Side-chain swaps in a minibinder against an aconitase-type swivel domain protein

The target was the aconitase A/isopropylmalate dehydratase small subunit swivel domain-containing protein from an unclassified Richelia.

Target sequence: MMNQLKTLHLGDDINTDDIIPFNHCTTTDPEHLKHYAFEHLIGKDKLLEYEIIEAGRNFGCGSSREHAPVAIKGAGIKKVRACSFAGIFYRNSINIGLNLEVIDQPNTDSSTKRLLQQTLSILYD

Starting binder sequence: SGPLERAADEFLTNVAIVADTDNEKIAAASARIVKIAARYIKRLLRAYSKEVRDEALSIMRTLTTLALNGEGYDNKVFRDAMVRLQKLVANN

The two are predicted to dock like this:
């Protein structure tokens, strides 16, 4: 069995709606929420394939919904690593025992990331 | 002719490659598709309608996130985002 940690790589300003769509917030049950974490960005049940989240600045911004850290922990994410966390998301995460780490910058080294950097430069040029 | 027509031609070429290519090459073709889509999204981000600009940004965030993680045309969210982009371009 492979013991390698699979990491989901995200950008800046991942808000609570990115993490868990509002229409799924009728319950706080992690066994329900885990299936819909990041549904609109990566697809239903895709977060279950990952063990680590790495993101940029302001992770968990937007509304104060506690459903967001509950969905992440429910999906089996062992740690969220980000350049910074929105204050309410940070507190809610500590309250439920979701492990957070502040980092200087995400690990980035691949030809895919270089192509995406070129793509982003087209947008802001 | 022009940058957008050239980008559309390259888009269709890369979609055909993804359809005929094994999984090892899908990520590279998908990254090229995202780069081409960015040219359309750049134009749409300057649209007069806030609704058009917001949808274009949403599509861009989705496609970028998927490409960062090696997900591409074999992912339904990717394909749905490309359909959303096609419709947005056709209507604006």
């Amino acid at each position: 069995m492979m013991n390698q940690l699979k990491t989901l790589h995200l950008g800046d300003d991942i808000n609570t709606d990115d993490i868990i769509p509002f229409n799924h917030c009728t319950t706080t049950d992690p066994e329900h929420l885990k299936h819909y974490a990041f549904e609109h960005l990566i697809g239903k049940d895709k977060l279950l394939e990952y063990e680590i989240i790495e993101a940029g600045r302001n992770f968990g911004c937007g509304s104060s919904r506690e459903h967001a850290p509950v969905a992440i922990k429910g999906a089996g994410i062992k740690k969220v690593r980000a350049c910074s966390f929105a204050g309410i998301f940070y507190r809610n995460s500590i309250n439920i025992g979701l492990n957070l780490e502040v980092i200087d910058q995400p690990n980035t080294d691949s030809s895919t990331k270089r192509l995406l950097q070129q793509t982003l430069s087209i947008l802001y040029d | 002719s022009g940058p957008l027509e050239r980008a559309a031609d390259e888009f269709l070429t890369n979609v055909a490659i993804v359809a005929d290519t094994d999984n090892e090459k899908i990520a590279a073709a998908s990254a090229r598709i995202v780069k081409i889509a960015a040219r359309y999204i750049k134009r749409l981000l300057r649209a007069y309608s806030k609704e058009v600009r917001d949808e274009a940004l949403s599509i861009m965030r989705t496609l970028t996130t998927l490409a960062l993680n090696g997900e591409g045309y074999d992912n339904k969210v990717f394909r749905d985002a490309m359909v959303r982009l096609q419709k947005l371009v056709a209507n604006n």

All structures and binding changes described here were predicted by computation, and none was observed in an experiment.

Round 1 tried L66R+E71D, and the predicted call was far worse than the starting design. Binder L66, in helix 3, had rested against target I42, while binder E71, in a loop, had formed a salt bridge with target K46. The variant could not be placed reliably on the target. Arginine put a charge at a hydrophobic contact and aspartate shortened the acid's reach, so either swap could have been responsible. The starting design remained the best design so far.

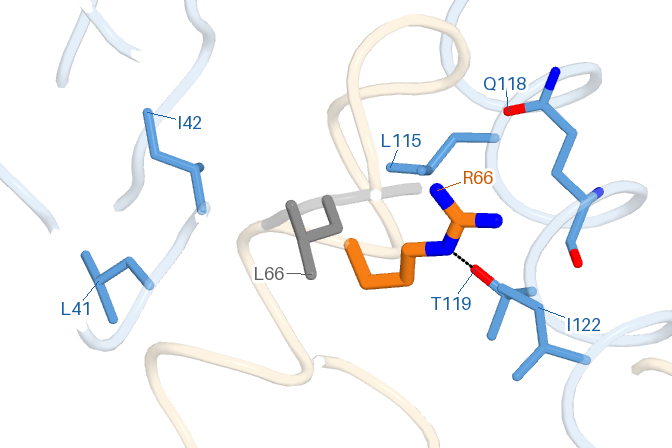
Binder swap L66R with target L41, I42, L115, Q118, T119 and I122, showing the old side chain in gray, the new one in orange and target residues in blue. Dashes in these pictures mark polar contacts in a single prediction; the text counts only contacts that most of the models share.

Round 2 tried R61A+L66N, and predicted binding dropped sharply. Binder R61, in helix 3, had paired with target D18, a salt bridge that alanine cannot make. Asparagine at binder position 66 again offered target I42 a polar partner in place of leucine. No dependable complex emerged, and the two effects could not be separated.

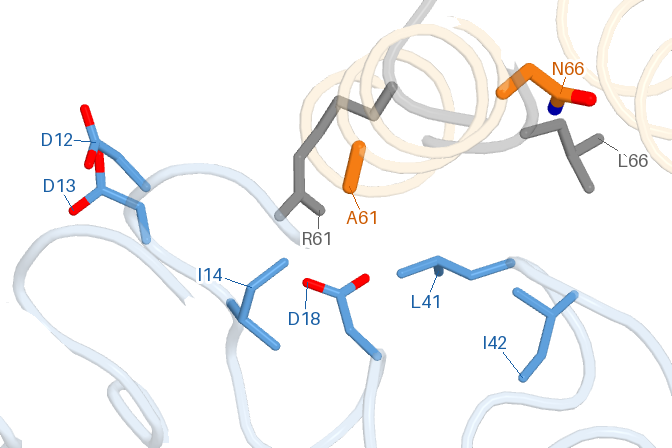
Binder swaps R61A+L66N with target D12, D13, I14, D18, L41 and I42.

In round 3, the modelled interaction between the target and the K35M+V77S variant suffered. Binder K35, in helix 2, had only grazed target T119, and methionine found no lasting partner. Binder V77, in helix 4, had brushed target residues E39 to G43, and serine made a hydrogen bond to the backbone of target I42. Elsewhere, binder K42 lost its hydrogen bond to the target I122 backbone and binder L68 left target K113. Those losses may have outweighed the new bond.

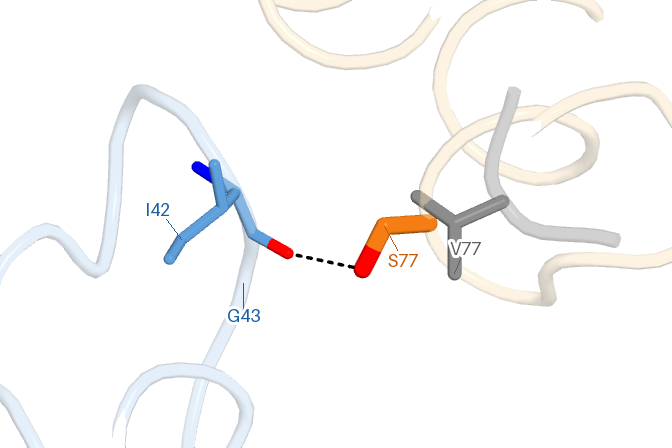
Binder swap V77S with target I42 and G43, the old binder overlaid on the new pose.

In round 4, the R46A+R61S swaps reduced predicted affinity for the target. Binder loop residue R46 had made only a glancing contact with target D125, which alanine gave up. Serine at binder position 61 traded the salt bridge to target D18 for a faint touch on target L41. The binder shifted and its L68 came off target K113, so the smaller side chains seemed to remove contacts while offering little in return.

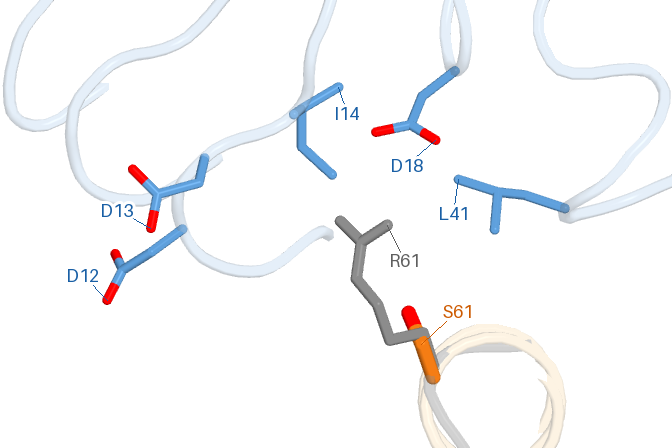
Binder swap R61S with target D12, D13, I14, D18 and L41.

In round 5, K35L+A67I made computed binding about the same. Leucine at binder position 35 settled against target Q118, T119 and I122, a fuller contact with that helix than lysine had made. Binder A67, in helix 3, had sat against target L116, but the bulkier isoleucine held no contact. Binder A38 gained target I122, binder L68 exchanged target K113 for H9, and binder K42 lost its hydrogen bond to the target backbone. Gains and losses apparently cancelled, and the swaps were not kept.

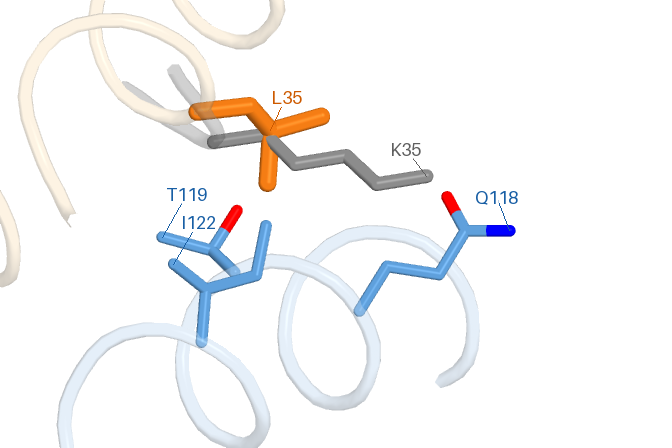
Binder swap K35L with target Q118, T119 and I122.

Round 6 tried R46Y+N75K, and the predicted call was far worse. Binder loop residue N75 had made a hydrogen bond to the backbone of target I42, while binder R46 had been at the fringe of the interface. A longer, charged lysine may have fitted poorly where asparagine had been, but the variant's placement was too uncertain to check this or to clear the tyrosine.

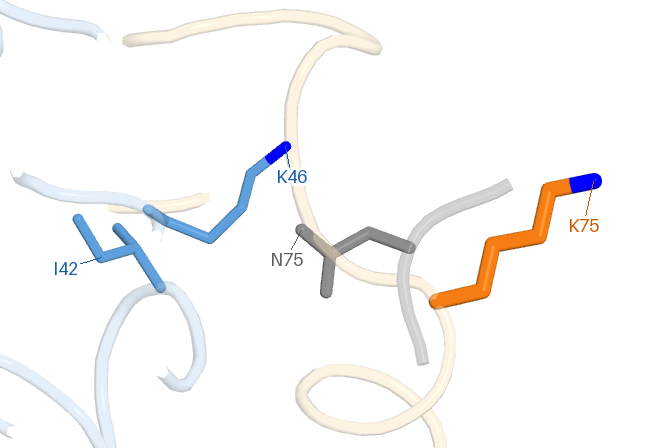
Binder swap N75K with target I42 and K46.

In round 7, given R46K+V77E, predicted binding fell steeply. The first swap preserved the charge near target D125. The second put an acid where binder V77 had skimmed target residues E39 to G43, perhaps inviting repulsion from target E39. No trustworthy complex formed, and the light original contacts did little to explain so large a loss.

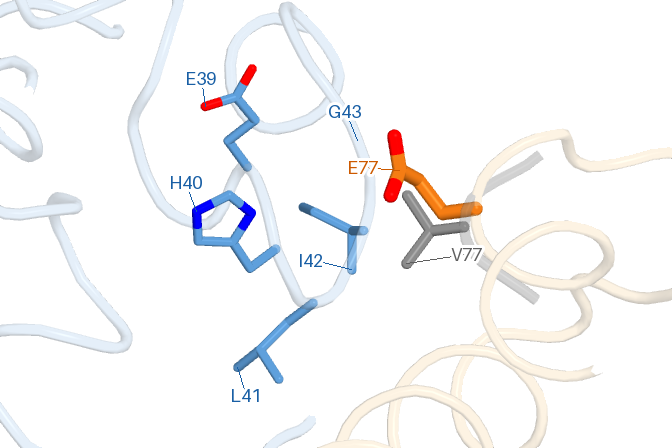
Binder swap V77E with target E39, H40, L41, I42 and G43.

In round 8, the computed interaction of the L68F+V77A variant with the target suffered. Binder L68, in helix 3, had lain against target K113 and L116, and phenylalanine kept these while adding target H9 and T112. Alanine at binder position 77 only skimmed target I42 and G43. Binder K42 lost both its hydrogen bond to target I122 and its contact with target L123, suggesting that wider local packing did not make up for losses elsewhere.

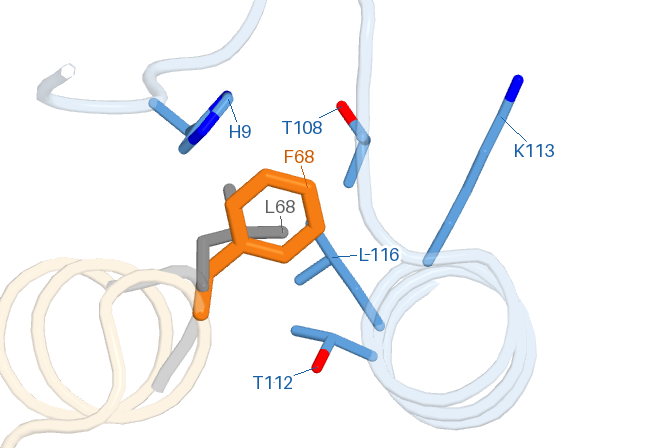
Binder swap L68F with target H9, T108, T112, K113 and L116.

In round 9, the N69T+V77I swaps greatly reduced predicted affinity. Binder N69, in helix 3, had nestled against target L8 and H9 and made a hydrogen bond to the H9 backbone. Threonine is shorter and branched, and may have been unable to reach that strand. With no reliable placement, the extra bulk at binder position 77 could not be excluded as a cause.

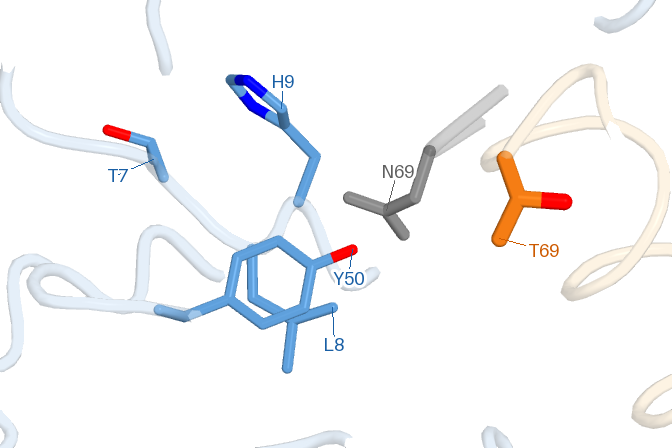
Binder swap N69T with target T7, L8, H9 and Y50, the variant overlaid on the earlier design's pose.

In round 10, K42R+A67D made predicted binding much weaker. Binder K42, in helix 2, had lain along target I122 and L123 and bonded to the I122 backbone, and arginine at least retained its charge. Aspartate at binder position 67 introduced a charge where alanine had met target L116. Burying an acid against leucine is costly, which made it the likelier cause, although the variant gave no firm structure to inspect.

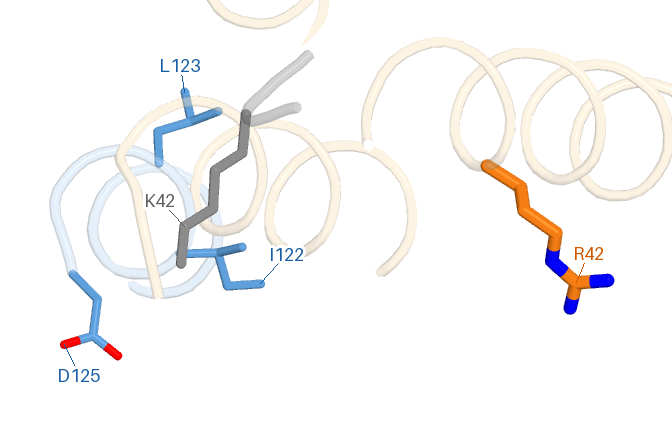
Binder swap K42R with target I122, L123 and D125, the variant overlaid on the earlier design's pose.

Round 11 tried V34A+E71D, and the computed call was far worse. Binder V34, in helix 2, had lightly touched target L116 and T119, and alanine offered them less surface. As in round 1, a variant carrying E71D found no clear place on the target. This hinted that glutamate's length mattered for reaching target K46, but E71D was never tested alone.

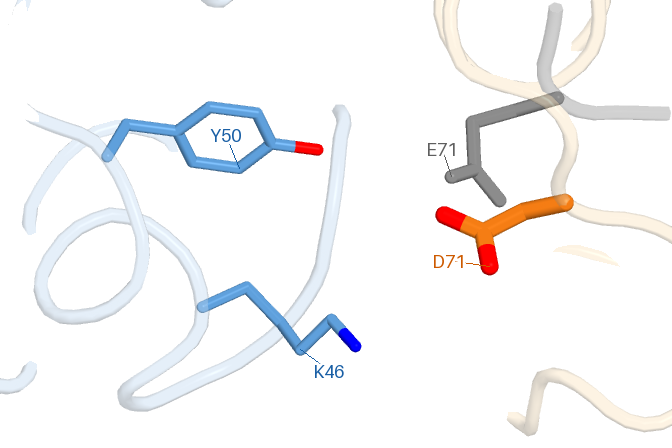
Binder swap E71D with target K46 and Y50.

In round 12, given A31L+L66E, modelled binding dropped heavily. Binder A31, in helix 2, had just reached target L115, and leucine may have crowded that spot. Glutamate was another polar replacement for binder L66, and like the earlier ones it came with an unresolved complex. The pattern suggested that target I42 needed a hydrophobic partner, though each test included a second swap.

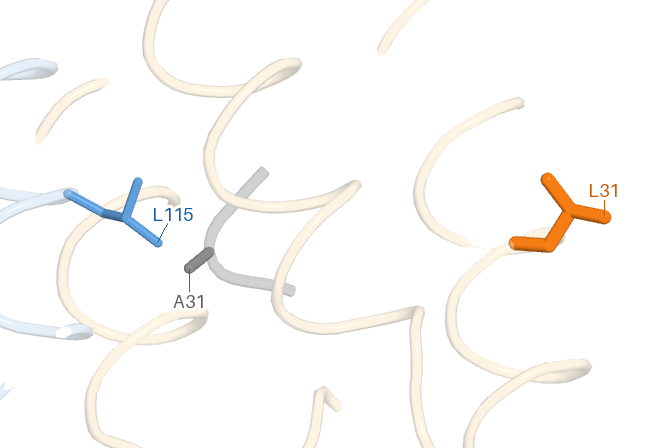
Binder swap A31L with target L115, the variant overlaid on the earlier design's pose.

In round 13, the predicted interaction between the target and the V34H+R39L variant was essentially unaffected. Histidine at binder position 34 grazed target L115 instead of L116 and T119. Binder R39, also in helix 2, had lacked a regular partner, whereas leucine there met target I122. The binder shifted, its A38 left target L123, and its L68 exchanged target K113 and L116 for T112. The new packing seemed only to offset what was lost, and the starting design was still the best design so far.

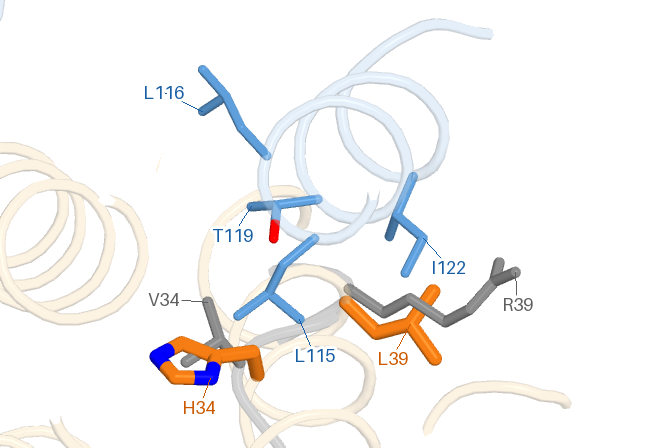
Binder swaps V34H+R39L with target L115, L116, T119 and I122.

In round 14, the I41R+R61K swaps greatly enhanced predicted affinity. Binder I41, in helix 2, had rested on target L123. Arginine kept that contact, added target I122, and made hydrogen bonds to the backbone of target I122 and D125. Lysine at binder position 61 gave up the salt bridge to target D18 and lay against target L123 and Y124. Long basic side chains plausibly suited this end of the target helix, since their carbon stems can cover hydrophobic residues while their tips can reach exposed backbone carbonyls.

The binder also shifted. Its V18 gained target L116, and its I26 and S30 gained target T112. Binder A38 and K42 left target L123, and K42 lost its hydrogen bond to target I122. Neither swap could be credited alone, and both were carried forward in the new best design so far.

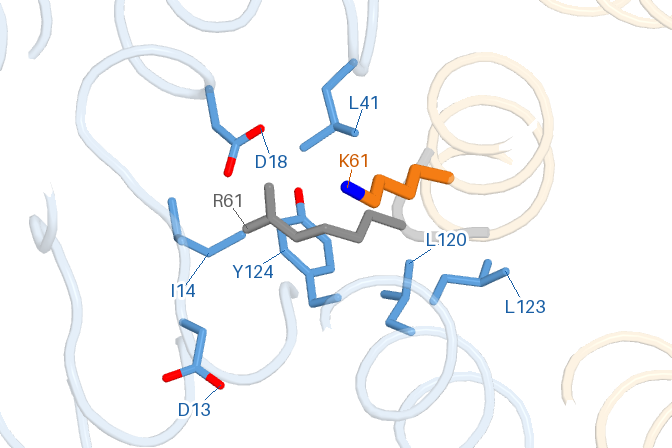
Binder swap R61K with target D13, I14, D18, L41, L120, L123 and Y124.

In round 15, V18S+N69W made computed binding much weaker than that of the I41R+R61K design. Binder V18, in helix 1, had covered target L116, a job poorly suited to a small polar serine. Tryptophan replaced the compact amide of binder N69, which had sat against target L8 and H9 and bonded to the H9 backbone. Lost hydrophobic contact and crowding at the strand were both plausible, but no credible placement was available to distinguish them.

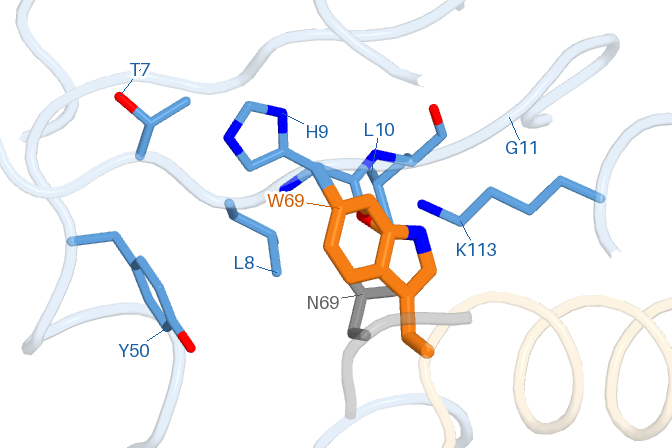
Binder swap N69W with target T7 to G11, Y50 and K113.

Round 16 tried L68I+E71K, and the predicted call was far worse. In the best design so far, binder L68 had sat among target H9, L10, K113, L116 and Q117. Isoleucine lost target L10 and K113 and picked up L120. Lysine at binder position 71 abolished the salt bridge to target K46 and came close to the like charge of target K6. Binder K61 gained target L120, while binder N69 lost target L8. Charge reversal and the altered branching may both have contributed, and neither swap was kept.

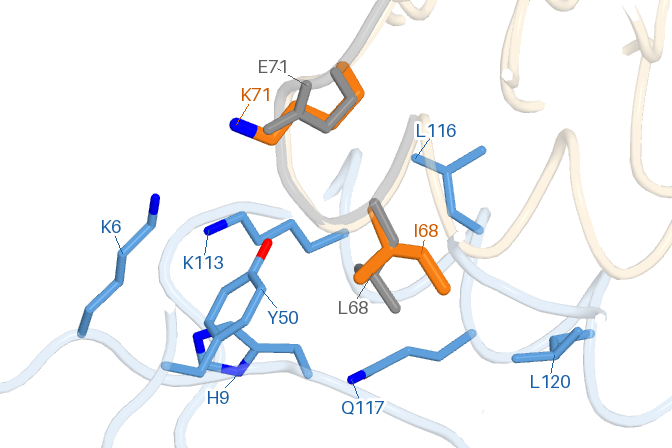
Binder swaps L68I+E71K with target K6, H9, Y50, K113, L116, Q117 and L120.

In round 17, given V15I+R41K, predicted binding rose. Binder V15, in helix 1, had held no consistent contact, and the larger isoleucine just reached target L116. Lysine at binder position 41 kept the hydrogen bond to the target D125 backbone but gave up arginine's contacts with target I122 and L123. Binder N69 also lost target L8. These contacts did not readily explain the gain. Both swaps were carried forward.

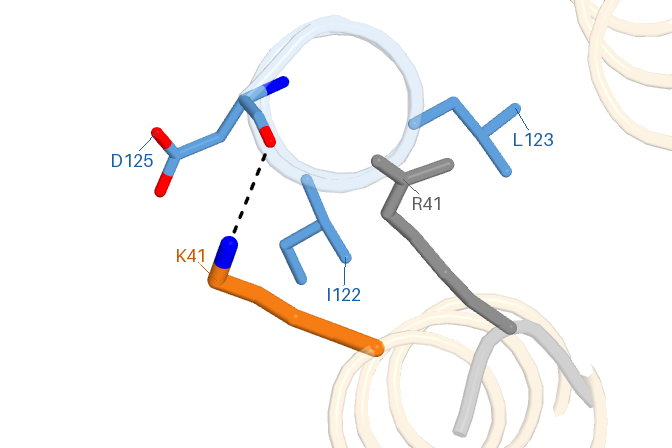
Binder swap R41K with target I122, L123 and D125.

The best design overall came from round 17. It differed from the start by V15I+I41K+R61K and was predicted to bind far better, in a confidently modelled complex.

Final binder sequence: SGPLERAADEFLTNIAIVADTDNEKIAAASARIVKIAARYKKRLLRAYSKEVRDEALSIMKTLTTLALNGEGYDNKVFRDAMVRLQKLVANN

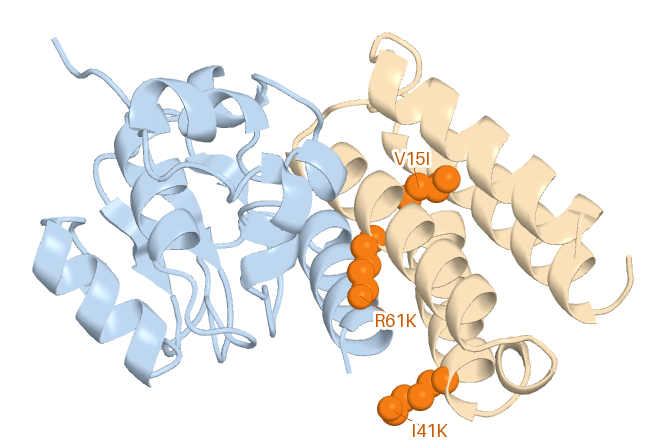
The whole final complex, with the target in pale blue, the binder in pale orange and the side chains that differ from the start as orange spheres.

The predictions favored a binder that covered the hydrophobic face of the target helix running from T112 to Y124. Mostly small or aliphatic side chains did this: binder V18 in helix 1, I26, S30, I33, V34, A37 and A38 in helix 2, and M60 and T64 in helix 3. At the end of that target helix they favored long basic residues, with binder K41 bonding to the target D125 backbone and binder K61 lying on target L123 and Y124. The salt bridge to target D18 was dispensable in this arrangement.

Elsewhere, binder T62 and T65 met target L41, with T62 also bonding to the target H40 backbone. The predictions favored keeping binder L66 against target I42, binder L68 between the target strand and helix, the compact polar binder N69 at the target H9 backbone, and binder E71 opposite target K46. They disfavored variants with polar or charged residues at binder position 66, an acid at 67, serine at 18, a shorter or oppositely charged residue at 71, or the replacements tried at 46, 68, 69, 75 and 77. Because swaps always came in pairs, each of these single-position preferences remained an inference.